Mutating a minibinder against thymidylate synthase

The target was thymidylate synthase from Chloroflexota.

Target sequence: MNALSNNIGAPDITAQSIITATPNQVSSTLGEEAAILDPEQGEYYGLDEVGALIWNTIQQPATVAAICAVVMAEYDVEPAECEADVIALVSELHNAGLVEVK

Starting binder sequence: SDEDLELPPHFLGGDYGRYANLTDAEKDDRTIPLMQAMQEPLARLVERLRRSGEDEEAYERNVRIHRAADRKIERLKERQRRYRAAQ

Predicted starting complex, target first:
Amino acid sequence: MNALSNNIGAPDITAQSIITATPNQVSSTLGEEAAILDPEQGEYYGLDEVGALIWNTIQQPATVAAICAVVMAEYDVEPAECEADVIALVSELHNAGLVEVK
Amino acid sequence: SDEDLELPPHFLGGDYGRYANLTDAEKDDRTIPLMQAMQEPLARLVERLRRSGEDEEAYERNVRIHRAADRKIERLKERQRRYRAAQ
Repeated sequence: MNALSNNIGAPDITAQSIITATPNQVSSTLGEEAAILDPEQGEYYGLDEVGALIWNTIQQPATVAAICAVVMAEYDVEPAECEADVIALVSELHNAGLVEVK
Repeated sequence: SDEDLELPPHFLGGDYGRYANLTDAEKDDRTIPLMQAMQEPLARLVERLRRSGEDEEAYERNVRIHRAADRKIERLKERQRRYRAAQ
């Protein structure tokens, strides 16, 4: 199998990837955290403060780069670390069916 | 199946430190308020689906989820009370 197909079940997410929350889930903020319900699967998800900020940002389409800018405006984190953390969380959200990646 | 929800909540981003190593009691303490916070938005979704009448399957599914979540919340609260009484 060649390298182009080795990302089974996960998209190639880069700084230019556009991330948007999928329709049809319900979410709410509790303090600085967020909760998400996927009513299709009956699954609840919890997000810490940084995750909640990211989730709120992607309620409208945003590039990974734009998400990182929002995070760095609120948190003292190096750009490369922020990008890696955002990509990791977006990948988890995508695997859960909670976001679209374009 | 549609009779039992898979609960408790998944904690995405847990490697960021705040959710690591939670005890069962701490998970219940965080799960209960998160599920309670979702009940009002879910009830509003259920009412919107009822009024539109455009997708009866979605309406019936979300009614079931709302009721099952209420039952799960009460079971978690009962477990929390028992754990605390045993302290």

However plausible they look, the structures and binding effects described here were all computed, not measured.

1. With M38E present, the binder's predicted hold on the target loosened sharply. In the starting design, Met38 on the first helix lay against the target's Val26, Ser27, Ala35, Ile36, Leu37 and Tyr44. The mutant could not be placed reliably on the target, probably because this largely nonpolar patch offered little to compensate for burying a carboxylate. The starting design remained the current lead.

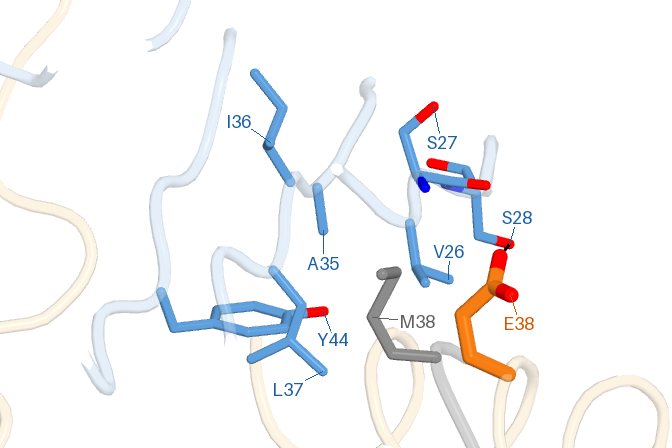
M38E beside target Val26, Ala35, Leu37 and Tyr44, with the old side chain in gray, the new one in orange and target residues in blue. Throughout, dashed lines are the polar contacts of just the one model drawn; the text follows the consensus of the predictions, so the two can differ.

2. With Q39E in place, the binder was expected to bind about as well as before. Gln39, next along the helix, only grazed the target's Tyr44, and the glutamate made no lasting contact. Binder Phe11 slipped off target Gly46, and binder Met38 off target Ile36, at no evident cost. The mutation was not kept.

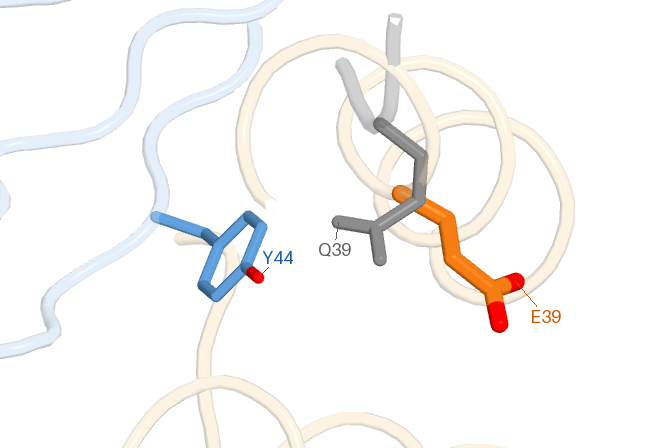
Q39E and the target's Tyr44.

3. F11Y had essentially no effect on predicted binding. Either ring at this position on the binder's strand rested against the target's Gly46, and the added hydroxyl found no hydrogen-bonding partner on the target. The current lead kept its phenylalanine.

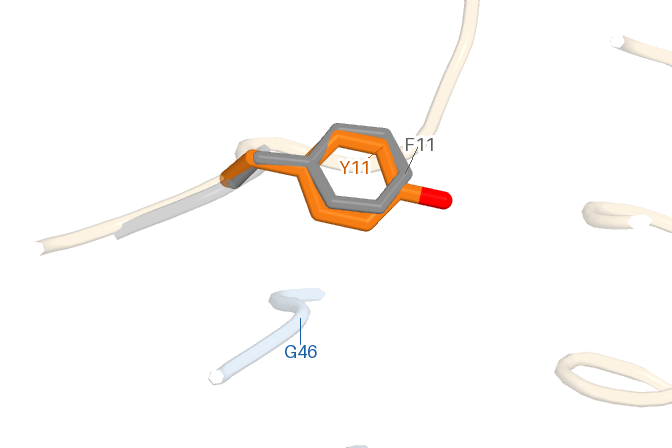
F11Y next to the target's Gly46.

4. What Y16E did, basically, was leave modelled binding as it was. Tyr16, in a binder loop, had leaned on the target's Asp85, whereas the glutamate had no regular partner. Binder His10 lost its hydrogen bonds to target Glu43 and Tyr44 and its packing against Tyr45. Meanwhile, binder Leu5 and Phe11 picked up target Tyr44 and Tyr45, respectively, which may have compensated. The mutant was set aside.

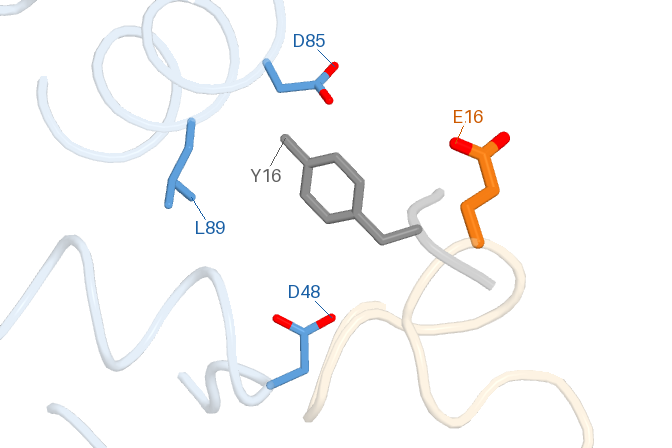
Y16E with target Asp48, Asp85 and Leu89.

5. L34K left the design a weaker binder in the prediction. Leu34, on the first helix, had nestled against the target's Leu30 and Ala35. With lysine there, no dependable arrangement of the complex emerged, but a charged amine would presumably be a poor match for those aliphatic side chains. Leucine stayed.

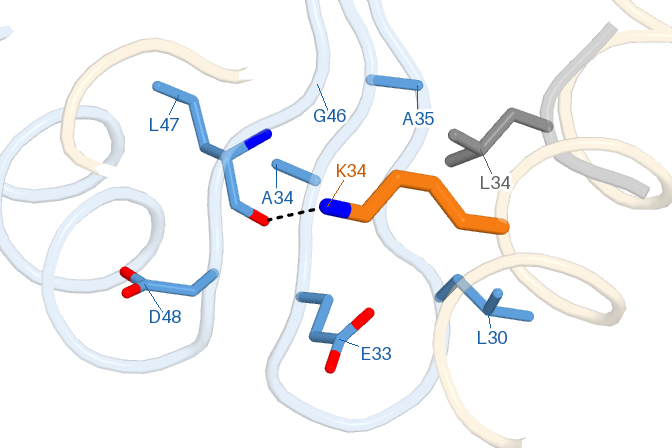
L34K among target residues including Leu30, Glu33, Ala35 and Asp48.

6. Once E6D was present, the binder's computed grip tightened. Glu6, in the loop ahead of the strand, had only brushed the target's Gly42 and Glu43, and the shorter aspartate made no persistent contact. Elsewhere, binder Leu34 traded target Leu30 for Tyr44. Drawing a negative charge back from Glu43 might have helped, although the contacts gave no clear explanation. This mutant became the current lead.

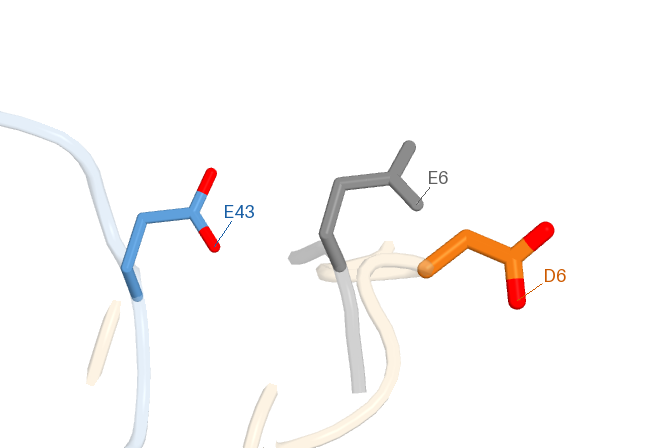
E6D near the target's Glu43.

7. With M38I in place, the binder was predicted to bind far better. Like the methionine, Ile38 met the target's Val26, Ser27, Ala35, Leu37 and Tyr44, and it also recovered Ile36, which the current lead had let go. The neighbouring binder residue, Ala37, gained a backbone hydrogen bond to target Ser28. In this background, the compact, branched side chain may have seated the helix more snugly. M38I was carried forward with E6D.

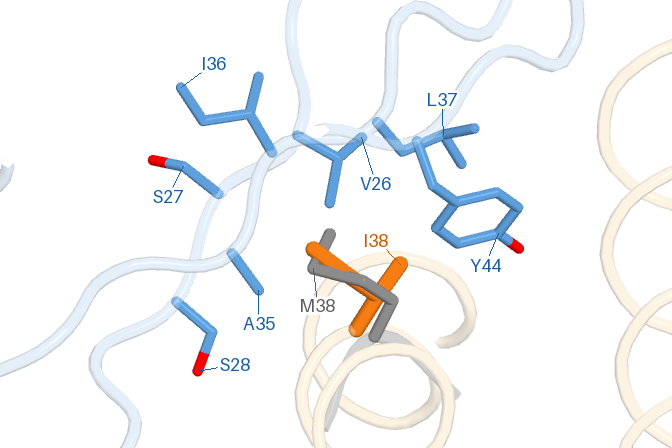
M38I against target Val26, Ser28, Ile36, Leu37 and Tyr44.

8. N62S weakened predicted binding. Asn62, on the binder's second helix, made only glancing contact with the target's Pro39, and serine did not maintain even that. So small a loss hardly explained the result, and the mutation was dropped.

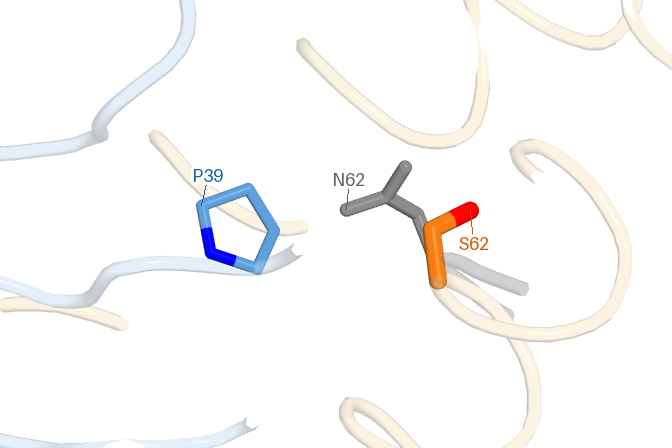
N62S and the target's Pro39.

9. What I38N did was cut modelled binding severely. Ile38 had covered the target patch around Val26, Ala35, Leu37 and Tyr44, and the asparagine mutant yielded no trustworthy model of the complex. Asparagine is uncharged and not much smaller than isoleucine, so this result and M38E together suggested that the patch disfavored polar groups, charged or not. The current lead retained Ile38.

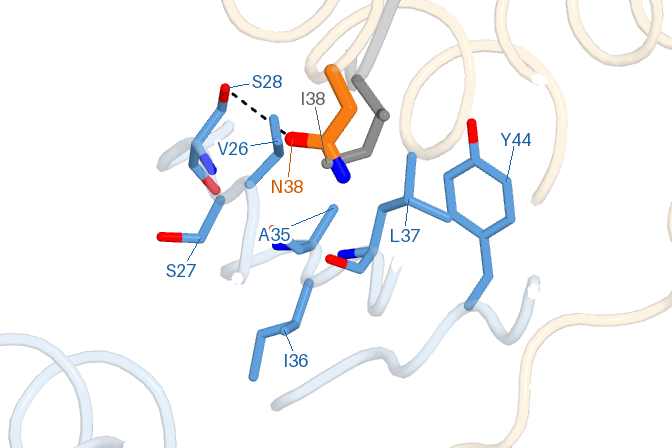
I38N facing target Val26, Ala35, Ile36, Leu37 and Tyr44.

10. Y16F made the design a stronger predicted binder. In the current lead, Tyr16 merely skimmed the target's Asp48, and phenylalanine, lacking the hydroxyl, had no settled contact at all. The gain appeared elsewhere: binder Pro8 now packed against target Glu43 and formed a main-chain hydrogen bond with target Tyr44. The benefit was therefore probably indirect, through a longer pairing of the two backbones. Y16F joined the current lead.

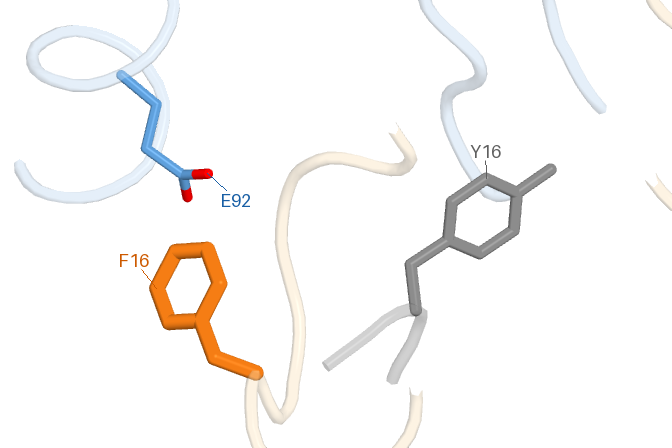
Y16F with target Glu92, the old binder superimposed on the new pose.

11. With H10A present, the binder's expected hold slackened greatly. Alanine preserved the strand's main-chain hydrogen bonds to target Tyr44 and Gly46 and its contact with Tyr45, but could not replace the imidazole's hydrogen bond to Glu43. Binder Leu7 also left target Gly42, and binder Pro8 lost its new contacts, while binder Phe16 reached target Glu33 and Leu47. Since Y16E had shed the Glu43 bond harmlessly, the wider loosening ahead of the strand may have contributed here. His10 was retained.

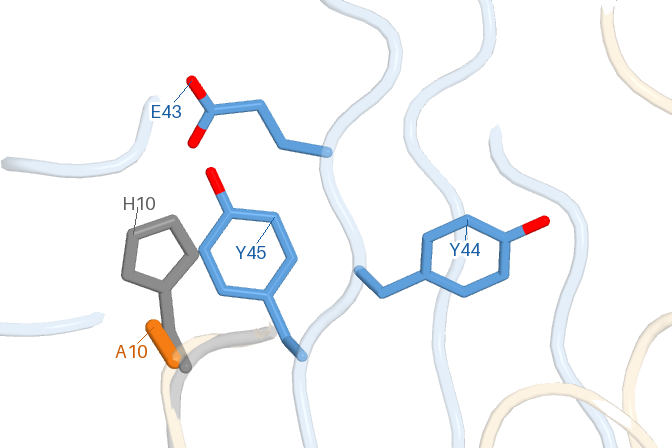
H10A alongside target Glu43, Tyr44 and Tyr45.

12. With F16N in place, the binder was predicted to bind less well. Neither side chain engaged the target consistently, but binder Pro8 again lost its packing against target Glu43 and its backbone bond to Tyr44. A new contact between binder Tyr19 and target Gly46 apparently did not make up for it. This supported an indirect role for Phe16, which stayed in the current lead.

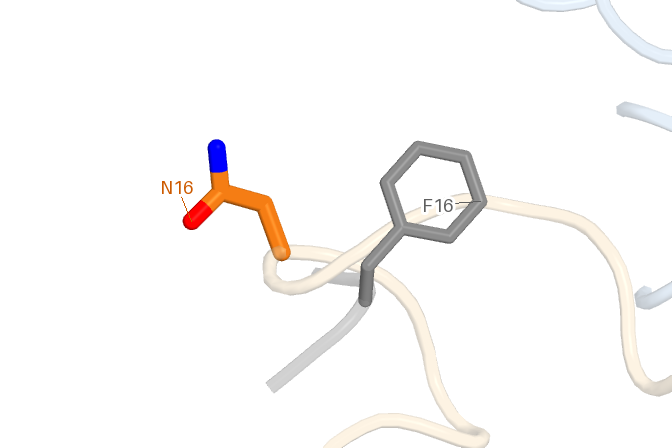
F16N with the old binder overlaid on the new pose and no target residue near enough to draw.

13. P9F improved computed binding. Pro9, on the binder's strand, was by now scarcely in contact with the target's Tyr44, whereas phenylalanine lay against Tyr44, Tyr45 and Gly46. An aromatic ring plausibly suited this tyrosine-rich stretch by covering more of its surface. Farther away, binder Arg18 gained a backbone hydrogen bond to target Asp48, and binder Tyr19 and Leu34 settled against target Gly46 and Leu30, respectively. The mutant became the current lead.

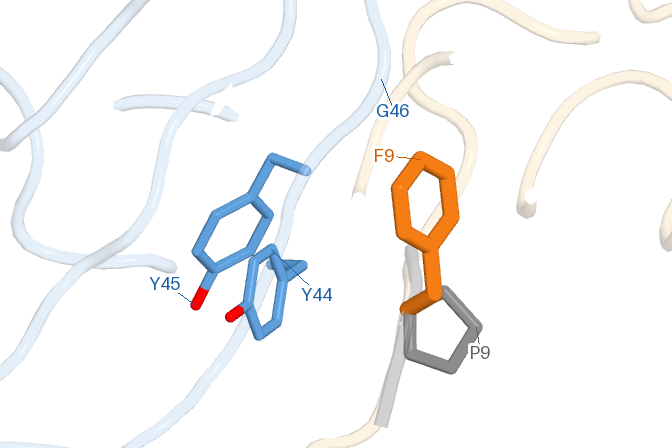
P9F beside target Tyr44, Tyr45 and Gly46.

14. What A69L did was reduce predicted binding drastically. Ala69, on the second helix, sat just within reach of the target's Tyr44, and leucine made fuller contact with it. Binder Tyr19 gained a hydrogen bond to the backbone of target Asp48, but binder Arg61 came away from target Glu40. The extra bulk may have nudged the second helix out of position, though the contacts alone did not establish that. Alanine was kept.

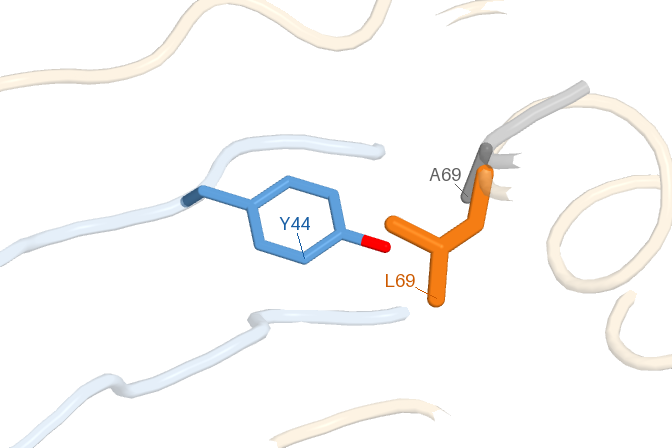
A69L and the target's Tyr44.

15. I38M left the design an about equally good binder in the prediction. The restored methionine touched everything isoleucine had, including the target's Ile36, and added Ser28, while binder Leu12 reached target Leu89. Isoleucine's earlier advantage thus seemed to depend on context: with Phe9 and Phe16 in the binder, either hydrophobic side chain served. The current lead continued with Ile38.

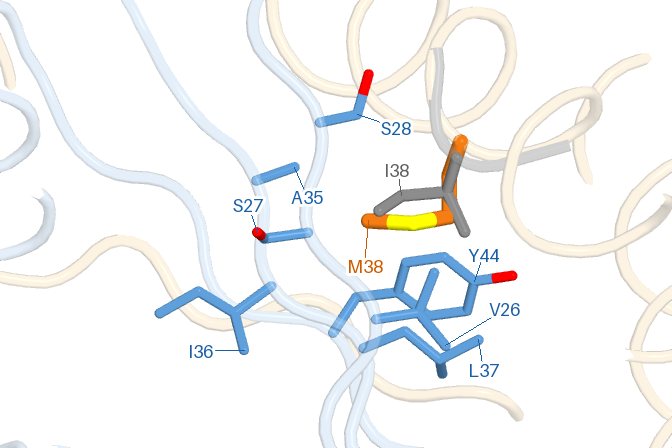
I38M amid target Val26, Ser28, Ile36, Leu37 and Tyr44.

16. With T23S present, the binder's modelled grip stayed much the same. Neither threonine nor serine at this loop position made sustained contact with the target, so losing a methyl group presumably mattered little to the interface. The mutation was not adopted.

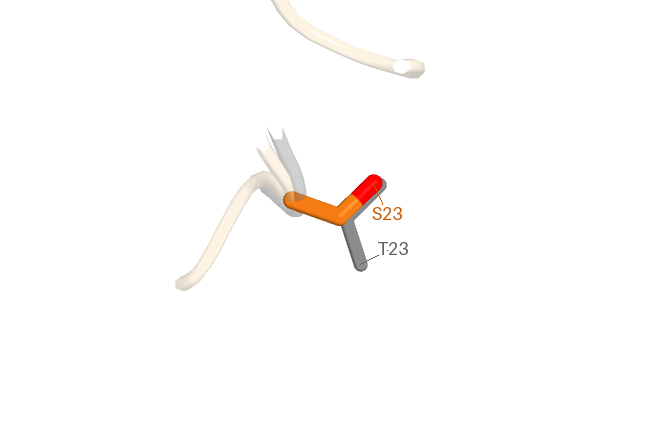
T23S, with no target residue close enough to show.

17. With R30H in place, the binder was expected to bind about the same. Arg30, on the first helix, had formed a salt bridge with the target's Glu33, and histidine offered that carboxylate a hydrogen bond instead. Binder Leu34 also picked up target Ala34. Either polar partner appeared adequate for Glu33, and the current lead was unchanged.

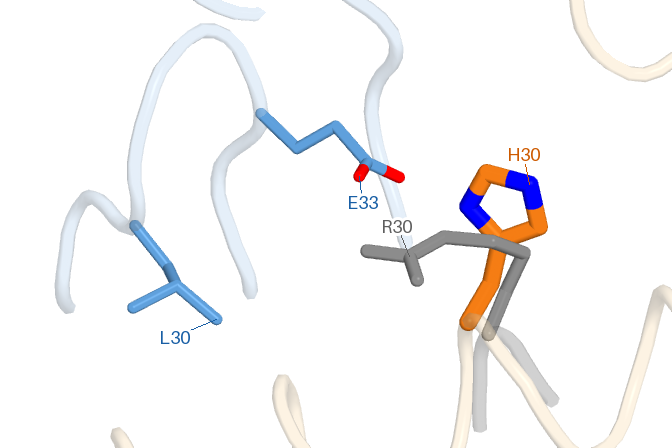
R30H near target Leu30 and Glu33.

The best design overall was mutant 13, which carried E6D/P9F/Y16F/M38I. It was predicted to bind far better than the starting design, and its interface was modelled with confidence.

Final binder sequence: SDEDLDLPFHFLGGDFGRYANLTDAEKDDRTIPLMQAIQEPLARLVERLRRSGEDEEAYERNVRIHRAADRKIERLKERQRRYRAAQ

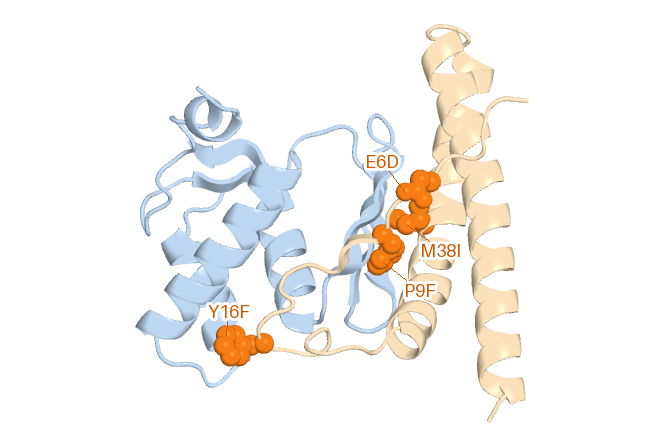
The whole final complex, with the target in pale blue, the binder in pale orange and the side chains that differ from the start as orange spheres.

Taken together, the predictions favored a binder that laid a hydrophobic helix face across the target's strands. Binder position 38 needed a nonpolar side chain for the patch around target Val26, Ala35, Ile36, Leu37 and Tyr44, with isoleucine matching or beating methionine according to background. Leucine at binder position 34 suited target Leu30 and Ala35. Nearby, target Glu33 accepted either arginine or histidine at binder position 30.

They also favored a binder strand paired, backbone to backbone, with target Tyr44 to Gly46. Here phenylalanine outdid proline at position 9, and histidine at position 10 supplied a hydrogen bond to target Glu43. In the binder's flanking loops, Asp6 and Phe16 were preferred, apparently for indirect reasons, while positions 11, 23 and 39 tolerated the similar-sized replacements tried.

The changes to avoid, on these predictions, were a charged or polar residue at binder position 38, lysine at 34, trimming His10 to alanine and enlarging Ala69 to leucine. Asparagine at 16 and serine at 62 were disfavored too, so a residue with little direct contact was not necessarily free to change.